Antibody Fv variants against the Lck SH2 domain

The target was the SH2 domain of the human tyrosine-protein kinase Lck.

Target sequence: WFFKNLSRKDAERQLLAPGNTHGSFLIRESESTAGSFSLSVRDFDQNQGEVVKHYKIRNLDNGGFYISPRITFPGLHELVRHYTNASDGLCTRLSRPC

Starting Fv, numbered sequentially along each chain: VH: QVQLVQSGAEVKKPGSSVKVSCKASGYTFSSLAISWVRQAPGQGLEWIGGILVNDDKTNYNAKFQGRVTITVDKSTTTAYMELSSLRSEDTAVYFCARNIDYFTEYGMDVWGQGTTVTVSS VL: DIQMTQSPSSLSASVGDRVTITCKASQSVIDFLAWYQQKPGKAPKFLIYAASNRASGVPDRFSGSGSGTDFTLTISSLQPEDFATYFCQQAYSYPYTFGQGTKLEIK

Predicted complex (target, then binder):
Amino acid sequence: WFFKNLSRKDAERQLLAPGNTHGSFLIRESESTAGSFSLSVRDFDQNQGEVVKHYKIRNLDNGGFYISPRITFPGLHELVRHYTNASDGLCTRLSRPC
Amino acid sequence: QVQLVQSGAEVKKPGSSVKVSCKASGYTFSSLAISWVRQAPGQGLEWIGGILVNDDKTNYNAKFQGRVTITVDKSTTTAYMELSSLRSEDTAVYFCARNIDYFTEYGMDVWGQGTTVTVSS
Amino acid sequence: DIQMTQSPSSLSASVGDRVTITCKASQSVIDFLAWYQQKPGKAPKFLIYAASNRASGVPDRFSGSGSGTDFTLTISSLQPEDFATYFCQQAYSYPYTFGQGTKLEIK
Repeated sequence: WFFKNLSRKDAERQLLAPGNTHGSFLIRESESTAGSFSLSVRDFDQNQGEVVKHYKIRNLDNGGFYISPRITFPGLHELVRHYTNASDGLCTRLSRPC
Repeated sequence: QVQLVQSGAEVKKPGSSVKVSCKASGYTFSSLAISWVRQAPGQGLEWIGGILVNDDKTNYNAKFQGRVTITVDKSTTTAYMELSSLRSEDTAVYFCARNIDYFTEYGMDVWGQGTTVTVSS
Repeated sequence: DIQMTQSPSSLSASVGDRVTITCKASQSVIDFLAWYQQKPGKAPKFLIYAASNRASGVPDRFSGSGSGTDFTLTISSLQPEDFATYFCQQAYSYPYTFGQGTKLEIK
């Protein structure tokens, strides 16, 4: 599920391709901030149909990660595991790596 | 267009309960949280609690813990807030609001019209 | 709980003025701060999120700044429709808390 050097636009294109579904996801490096990440997730919007939503993954000084300050993770694998088990503020649960 | 439409005004006696509804439309109901906020006459805003709709997970302000229950009905895309053991201090306008689309963007971007609850003897 | 303190509690200003409202958090909220506008008898209207980002449809005369504990809402050229009460709100930790509000009156 990790994509080094994948742009926001390329992430949208890949997630919207055949073979992916609602909850298909990837993690990519941020285009704007070195050393930070983004989570891109395929979802369905009642007005726009199939869409891709992007979440900023924030860094902790100790090397951990979070999307919401309510829960932090020591690594990206732990972040993905959590949001696969529950949406917990995301638009949908993570289901399938792109 | 995204809308939250609340149930009508209520007049209640002390010691009773009130249940306010909040009908959501125009977005995927399960993908965002719903919060409840109240405003007493001439006062500021107070967060009561919220629900992560997809997970059916509630969080309450400790001030209301034990008296408030927040629930959802996904089939009707409706959220509910029930406040029990009402007192005159609970007289307020009660708002439902949804949290914003992006998880990293914070706040409540769409609000219901408000429901006036009056508690009087 | 994180206390949010706004200054001033009220102010009067003229159309065209630059207005600044401040919000202080009792501890760091990083940039997890929103601003709302509320007119009498109405629900709050979402203005600013993540300290500095304007919500959809909000005029560019509204801007937010700050991080950590000190935040500012600025209206660069006050219009008659900007008469309202303004609230800041932290969304860093539960319970979410609001400032006490700043009532803006137009002379």

All structures and outcomes described here were computed predictions, and none was measured experimentally.

The mutant with VH Asp55 to Glu, in CDR-H2, was predicted to bind about as well as the starting design, which remained the running best. Both acids hydrogen-bonded to target Ser87 and the backbone of target Asp88. The longer glutamate also packed against target Ala86 and Ser87, but CDR-H1 lost contacts with target Phe44 and Cys91, which may have offset the gain.

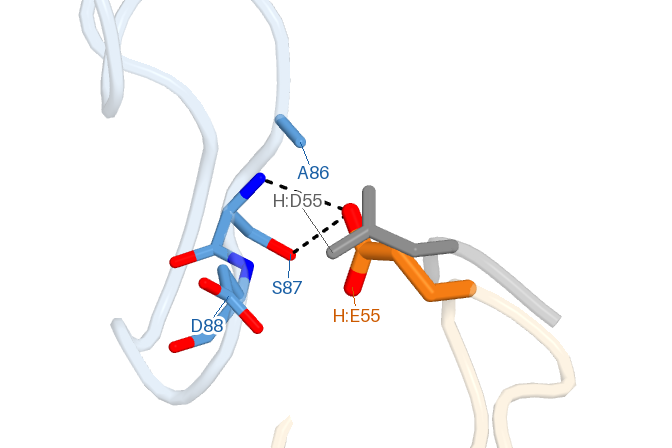
VH Asp55 (gray) to Glu (orange), with target Ala86, Ser87 and Asp88 in blue. The close-ups each come from a single predicted structure, whose polar contacts are dashed; only those that persist from model to model count as bonds in the text.

Against the running best, the combination of VH Ser31 to Leu, VL Phe32 to Tyr and VL Tyr94 to Asp lost heavily on predicted binding. The original residues had rested on target Cys91, on target Arg58, Tyr66 and Pro69, and on target Arg70, respectively. The mutant could not be placed reliably, and no single replacement could be blamed.

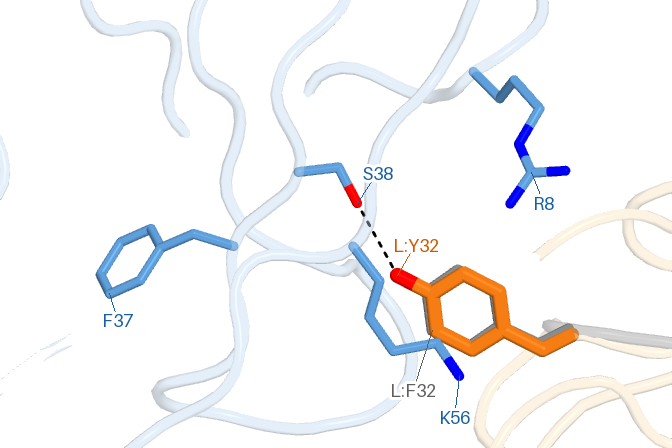
VL Phe32 to Tyr near target Arg8, Phe37 and Lys56, with the old binder overlaid on the new pose.

Together, VH Gly26 to Thr, Leu52 to Gln and Asn54 to His gave a far weaker predicted binder. The first two positions had only grazed the target, whereas VH Asn54 had hydrogen-bonded to target Ser87. Losing that bond may have contributed, although there was no dependable structure to show it.

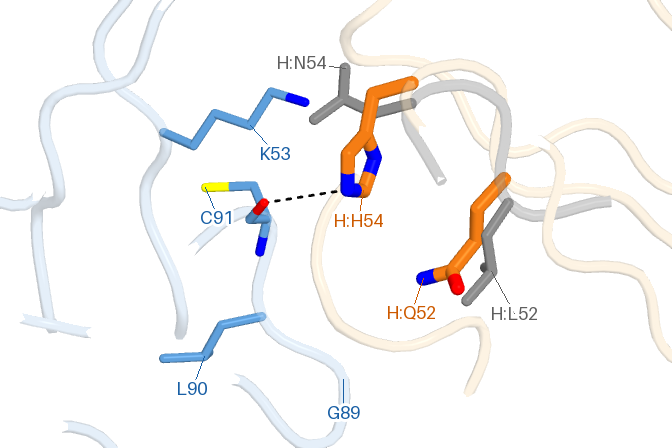
VH Asn54 to His and Leu52 to Gln near target Lys53, Gly89 and Cys91, with the old binder overlaid on the new pose.

VH Leu52 to Tyr was expected to leave the Fv about as able to bind, and was not kept. Tyrosine reached further than leucine, hydrogen-bonding to target Arg70 and lying against target Asp88 and Gly89. The pose shifted, however, and VH Tyr102 took over from VH Phe103 on target Tyr55, suggesting an exchange of contacts with little net benefit.

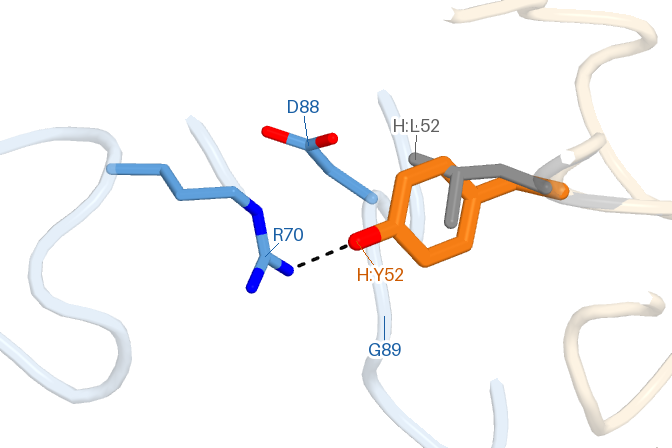
VH Leu52 to Tyr, with target Arg70, Asp88 and Gly89.

For VH Ser31 to Ile, predicted affinity was severely compromised. The small CDR-H1 serine had sat against target Cys91, and the mutant had no reliable binding mode. The site probably could not accommodate a bulkier, nonpolar side chain, which would also fit the earlier mutant containing leucine there.

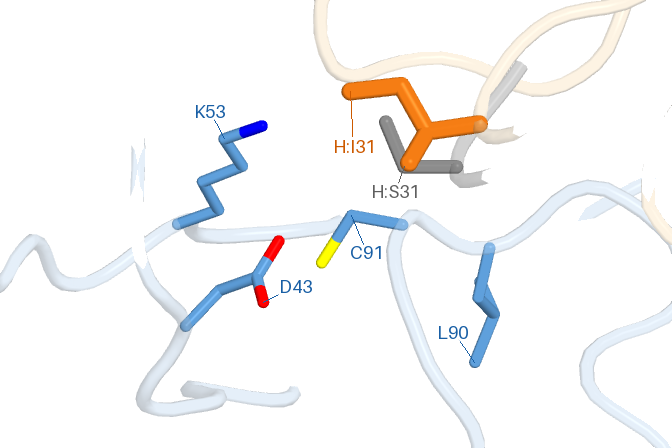
VH Ser31 to Ile, with target Asp43, Lys53, Leu90 and Cys91.

A mutant combining VH Thr28 to Leu, VH Phe103 to Tyr and VL Asp31 to Ile was predicted to bind far less avidly than the running best. It removed the hydroxyl bonded to the backbone of target Phe44 and the acid paired with target Arg58, and altered the ring packed near target Tyr55 and Leu90. Its placement was uncertain, and these effects could not be separated.

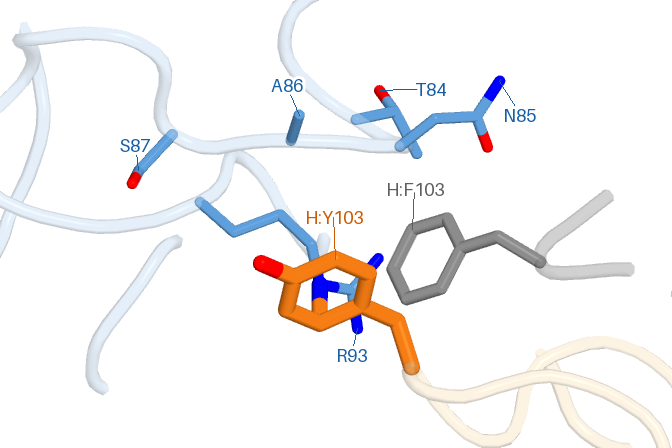
VH Phe103 to Tyr near target Asn85, Ser87 and Arg93, with the old binder overlaid on the new pose.

VL Ala91 to Val roughly tied with the running best on predicted binding and was not retained. Neither side chain at this CDR-L3 position made steady contact with the target, which probably explained the tolerance despite small contact changes elsewhere.

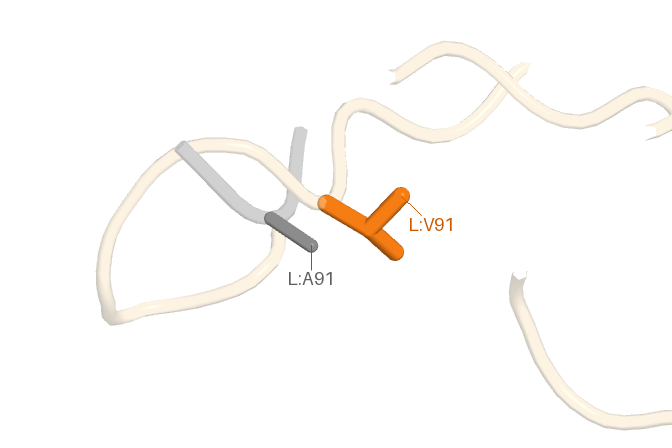
VL Ala91 to Val, with no target residue close enough to draw.

VH Leu52 to Ile gave an about equally effective predicted binder, leaving the running best unchanged. Isoleucine packed against target Asp88, which leucine had only brushed. The pose also moved, and the loss of the hydrogen bond from VH Asn54 to target Ser87 may have helped cancel the gains.

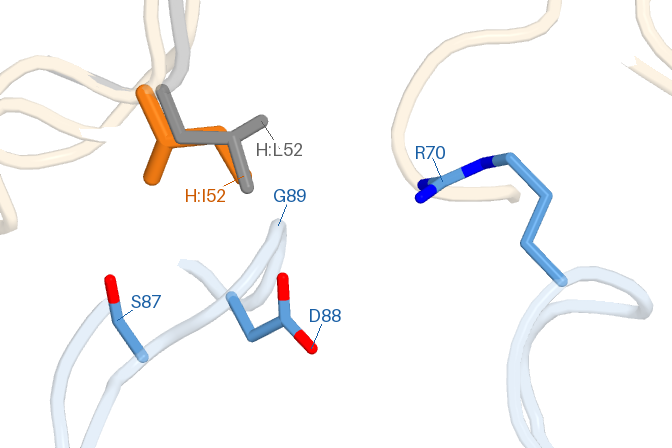
VH Leu52 to Ile, with target Arg70, Ser87, Asp88 and Gly89.

VH Asn54 to Ser was expected to leave the Fv less able to bind. The asparagine had hydrogen-bonded to target Ser87, and serine, though also polar, may have been too short to do the same. The modelled complex was too uncertain to confirm this.

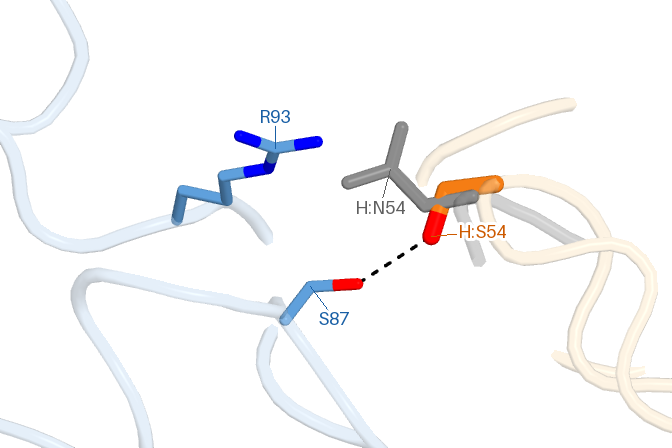
VH Asn54 to Ser, with target Ser87 and Arg93.

For VL Asp31 to Gln, computed affinity fell sharply. The CDR-L1 aspartate had formed a salt bridge with Arg58, on a target strand, and no credible pose emerged without it. Glutamine can hydrogen-bond but is neutral, so the charge itself appeared to matter.

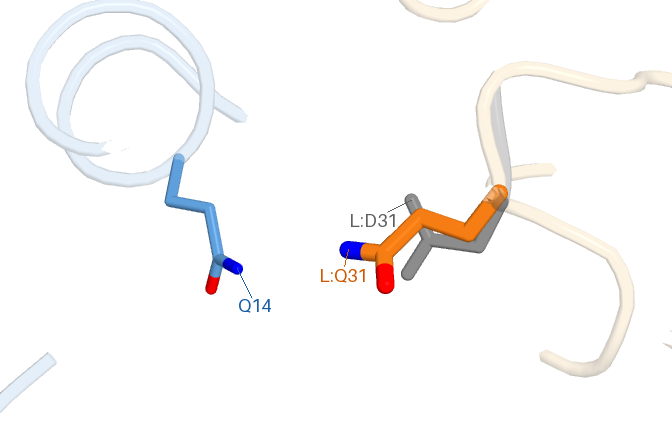
VL Asp31 to Gln near target Gln14, with the old binder overlaid on the new pose.

The mutant with VH Leu52 to Ile, Asp101 to Glu and Phe103 to Asp was predicted to bind far more avidly and became the running best. In CDR-H3, VH Asp101 had only skimmed target Lys53 and Tyr55, whereas glutamate hydrogen-bonded to target Ser68 and formed a salt bridge with target Arg70. VH Phe103 had packed among target Tyr55, Ile67, Ser68, Gly89 and Leu90; aspartate instead paired with Arg8, on a target helix, and made a main-chain hydrogen bond with target His54. VH Ile52 again met target Asp88. Since isoleucine alone had made little difference, the gain probably involved one or both CDR-H3 replacements, which set acids against basic target residues.

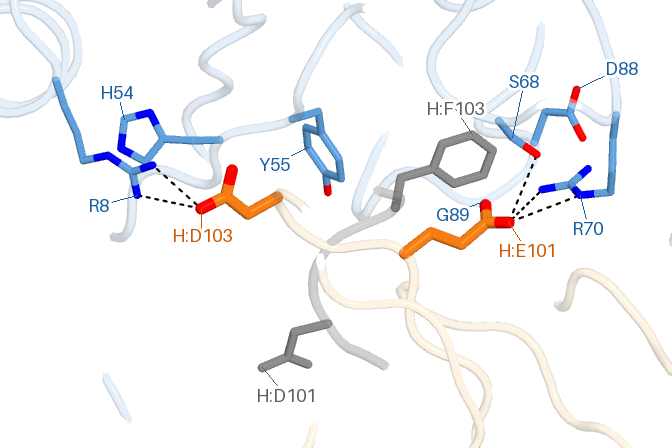
VH Phe103 to Asp and Asp101 to Glu near target Arg8, His54, Ser68 and Arg70, with the old binder overlaid on the new pose.

Against this running best, VH Thr104 to Asp won slightly on predicted binding and was carried forward. Threonine had made only marginal contact with target Lys56. Aspartate packed against that lysine and formed salt bridges with it and target Arg58, consistent with a basic surface that suited another acid.

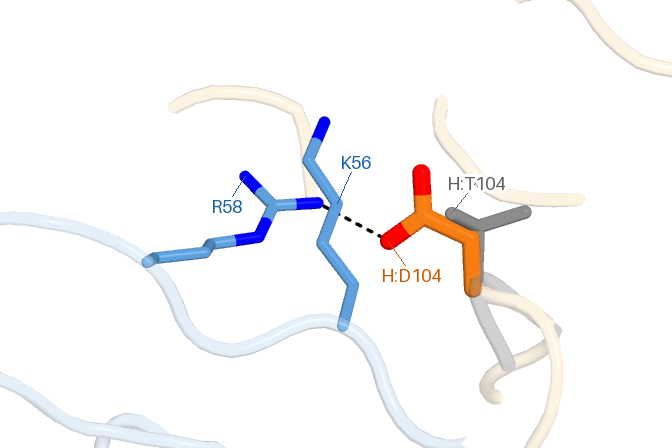
VH Thr104 to Asp, with target Lys56 and Arg58.

Combining VH Ile52 to Asn, VH Asp55 to Tyr and VL Asp31 to Tyr produced a much weaker predicted binder. The replaced residues had supplied packing on target Asp88, hydrogen bonds around target Ser87 and the salt bridge to target Arg58. No trustworthy pose resulted; the missing VL acid was a plausible contributor, given the earlier glutamine result.

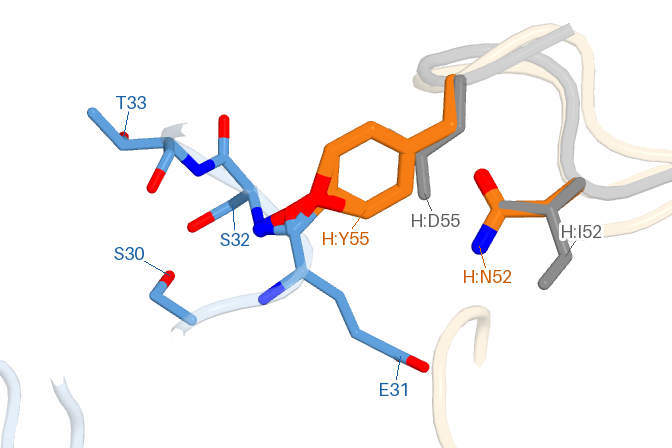
VH Asp55 to Tyr and Ile52 to Asn near target Ser30, Glu31, Ser32 and Thr33, with the old binder overlaid on the new pose.

VH Asp55 to Ile, VH Asp103 to Lys and VL Tyr94 to Glu were together expected to leave the Fv far less able to bind. Isoleucine could not keep the side-chain hydrogen bonds to target Ser87 and Asp88, lysine reversed the charge paired with target Arg8, and glutamate removed the ring lying on target Arg70. Any of these could have mattered, and the complex was not modelled with confidence.

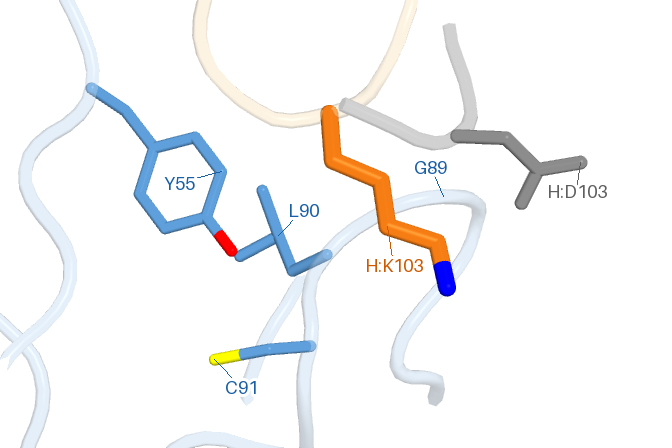
VH Asp103 to Lys near target Tyr55, Gly89, Leu90 and Cys91, with the old binder overlaid on the new pose.

For VL Tyr92 to Trp, predicted affinity was essentially unaltered, and tyrosine stayed. Both rings lay against target Pro69, and the larger indole also reached target Tyr66. Either aromatic residue seemed sufficient at this CDR-L3 position.

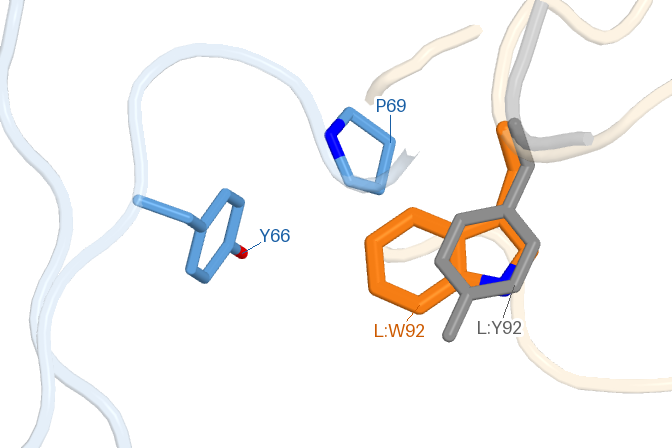
VL Tyr92 to Trp, with target Tyr66 and Pro69.

The VH Glu101 to Asn mutant was predicted to bind more avidly and became the running best. Glutamate's bonds to target Ser68 and Arg70 gave way to a hydrogen bond with the backbone of target Gly89. VH Asp103 gained a bond to the backbone of target His54, while VH Asp104 took over its salt bridge with target Arg8. Better seating of the whole loop may have outweighed the lost charge pair.

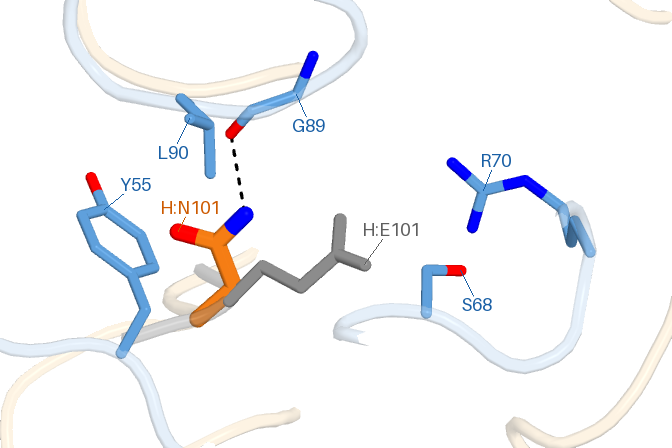
VH Glu101 to Asn, with target Ser68, Arg70 and Gly89.

Against the running best, the combination of VH Ser30 to Thr, Asn54 to Gly and Asn101 to Glu lost on predicted binding. VH position 30 stayed at the fringe of target Cys91, while glycine gave up the hydrogen bond and packing with target Ser87. Glutamate regained target Arg70 but lost the bond to target Gly89. Both asparagine replacements probably contributed, in line with the earlier single mutants.

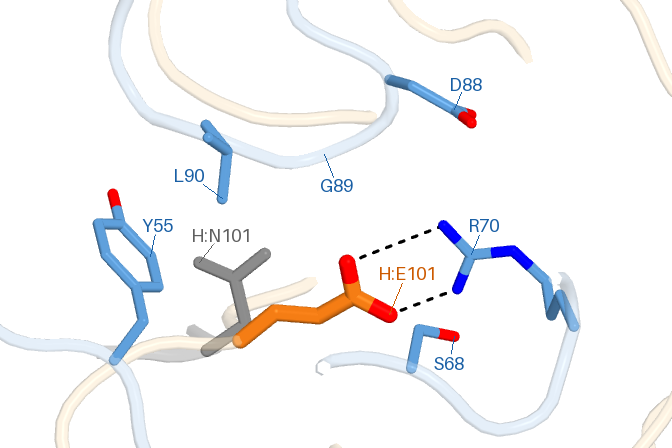
VH Asn101 to Glu, with target Ser68, Arg70, Asp88 and Gly89.

VH Ser30 to Thr, VH Tyr102 to Glu and VL Tyr94 to Leu together made a weaker predicted binder. VH Tyr102 had packed against target Lys53 and Tyr55; glutamate formed a salt bridge with that lysine and bonded to the backbone of target His54, but left target Tyr55. VH Asp104 also lost its pairing with target Arg8. VL Leu94 still lay on target Arg70, and VH Thr30 remained peripheral. The added acid may have unsettled CDR-H3, but it was not tested alone.

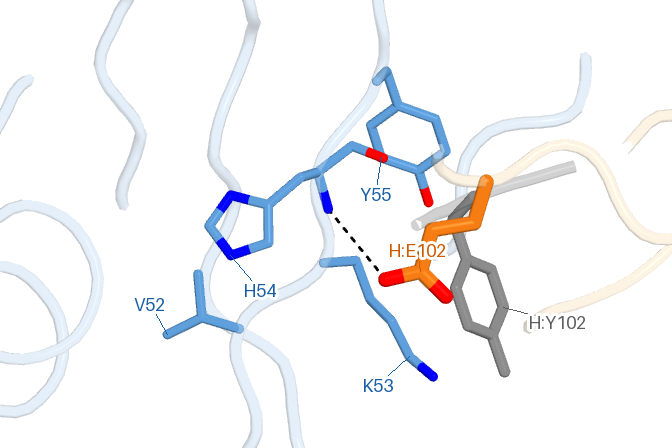
VH Tyr102 to Glu, with target Val52, Lys53, His54 and Tyr55.

The best design overall carried VH Leu52 to Ile, Asp101 to Asn, Phe103 to Asp and Thr104 to Asp, with VL unchanged. It was predicted to bind far better than the starting design, and its interface was modelled with moderate confidence.

Final Fv: VH: QVQLVQSGAEVKKPGSSVKVSCKASGYTFSSLAISWVRQAPGQGLEWIGGIIVNDDKTNYNAKFQGRVTITVDKSTTTAYMELSSLRSEDTAVYFCARNINYDDEYGMDVWGQGTTVTVSS VL: DIQMTQSPSSLSASVGDRVTITCKASQSVIDFLAWYQQKPGKAPKFLIYAASNRASGVPDRFSGSGSGTDFTLTISSLQPEDFATYFCQQAYSYPYTFGQGTKLEIK

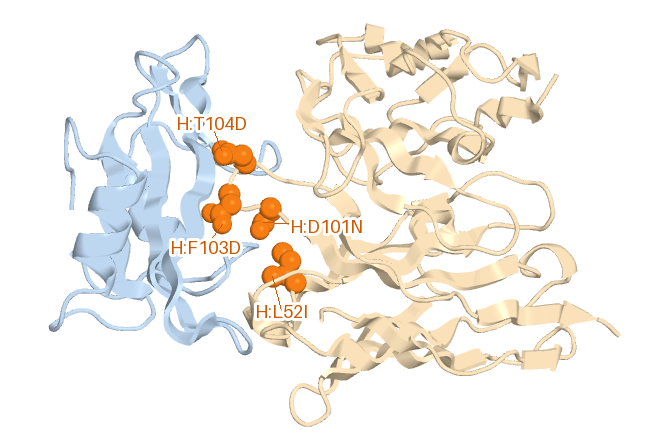
The final complex, with the target pale blue, the binder pale orange and side chains differing from the start as orange spheres.

Overall, the predictions favored a polar CDR-H3 with well-placed acids. VH Asp103 and Asp104 engaged the backbone of target His54 and the basic surface around target Arg8, VH Asn101 bonded to the backbone of target Gly89, and aromatic VH Tyr102 covered target Lys53 and Tyr55. Elsewhere they favored an acid at VL position 31 for target Arg58, a small residue at VH position 31 beside target Cys91, and VH Asn54 with an acid at VH position 55 for the target loop around Ser87. VL Phe32, Tyr92 and Tyr94 supplied aromatic packing around target Pro69 and Arg70, while VH position 52 tolerated leucine, isoleucine or tyrosine.

The predictions disfavored neutralizing VL Asp31, putting a bulky hydrophobic residue at VH position 31 and shortening VH Asn54. Lysine at VH position 103 and glutamate at VH position 102 were suspect, although each appeared only in combination. More negative charge was not always preferred: at VH position 101, a neutral amide bonded to the target backbone was favored over a salt-bridging glutamate.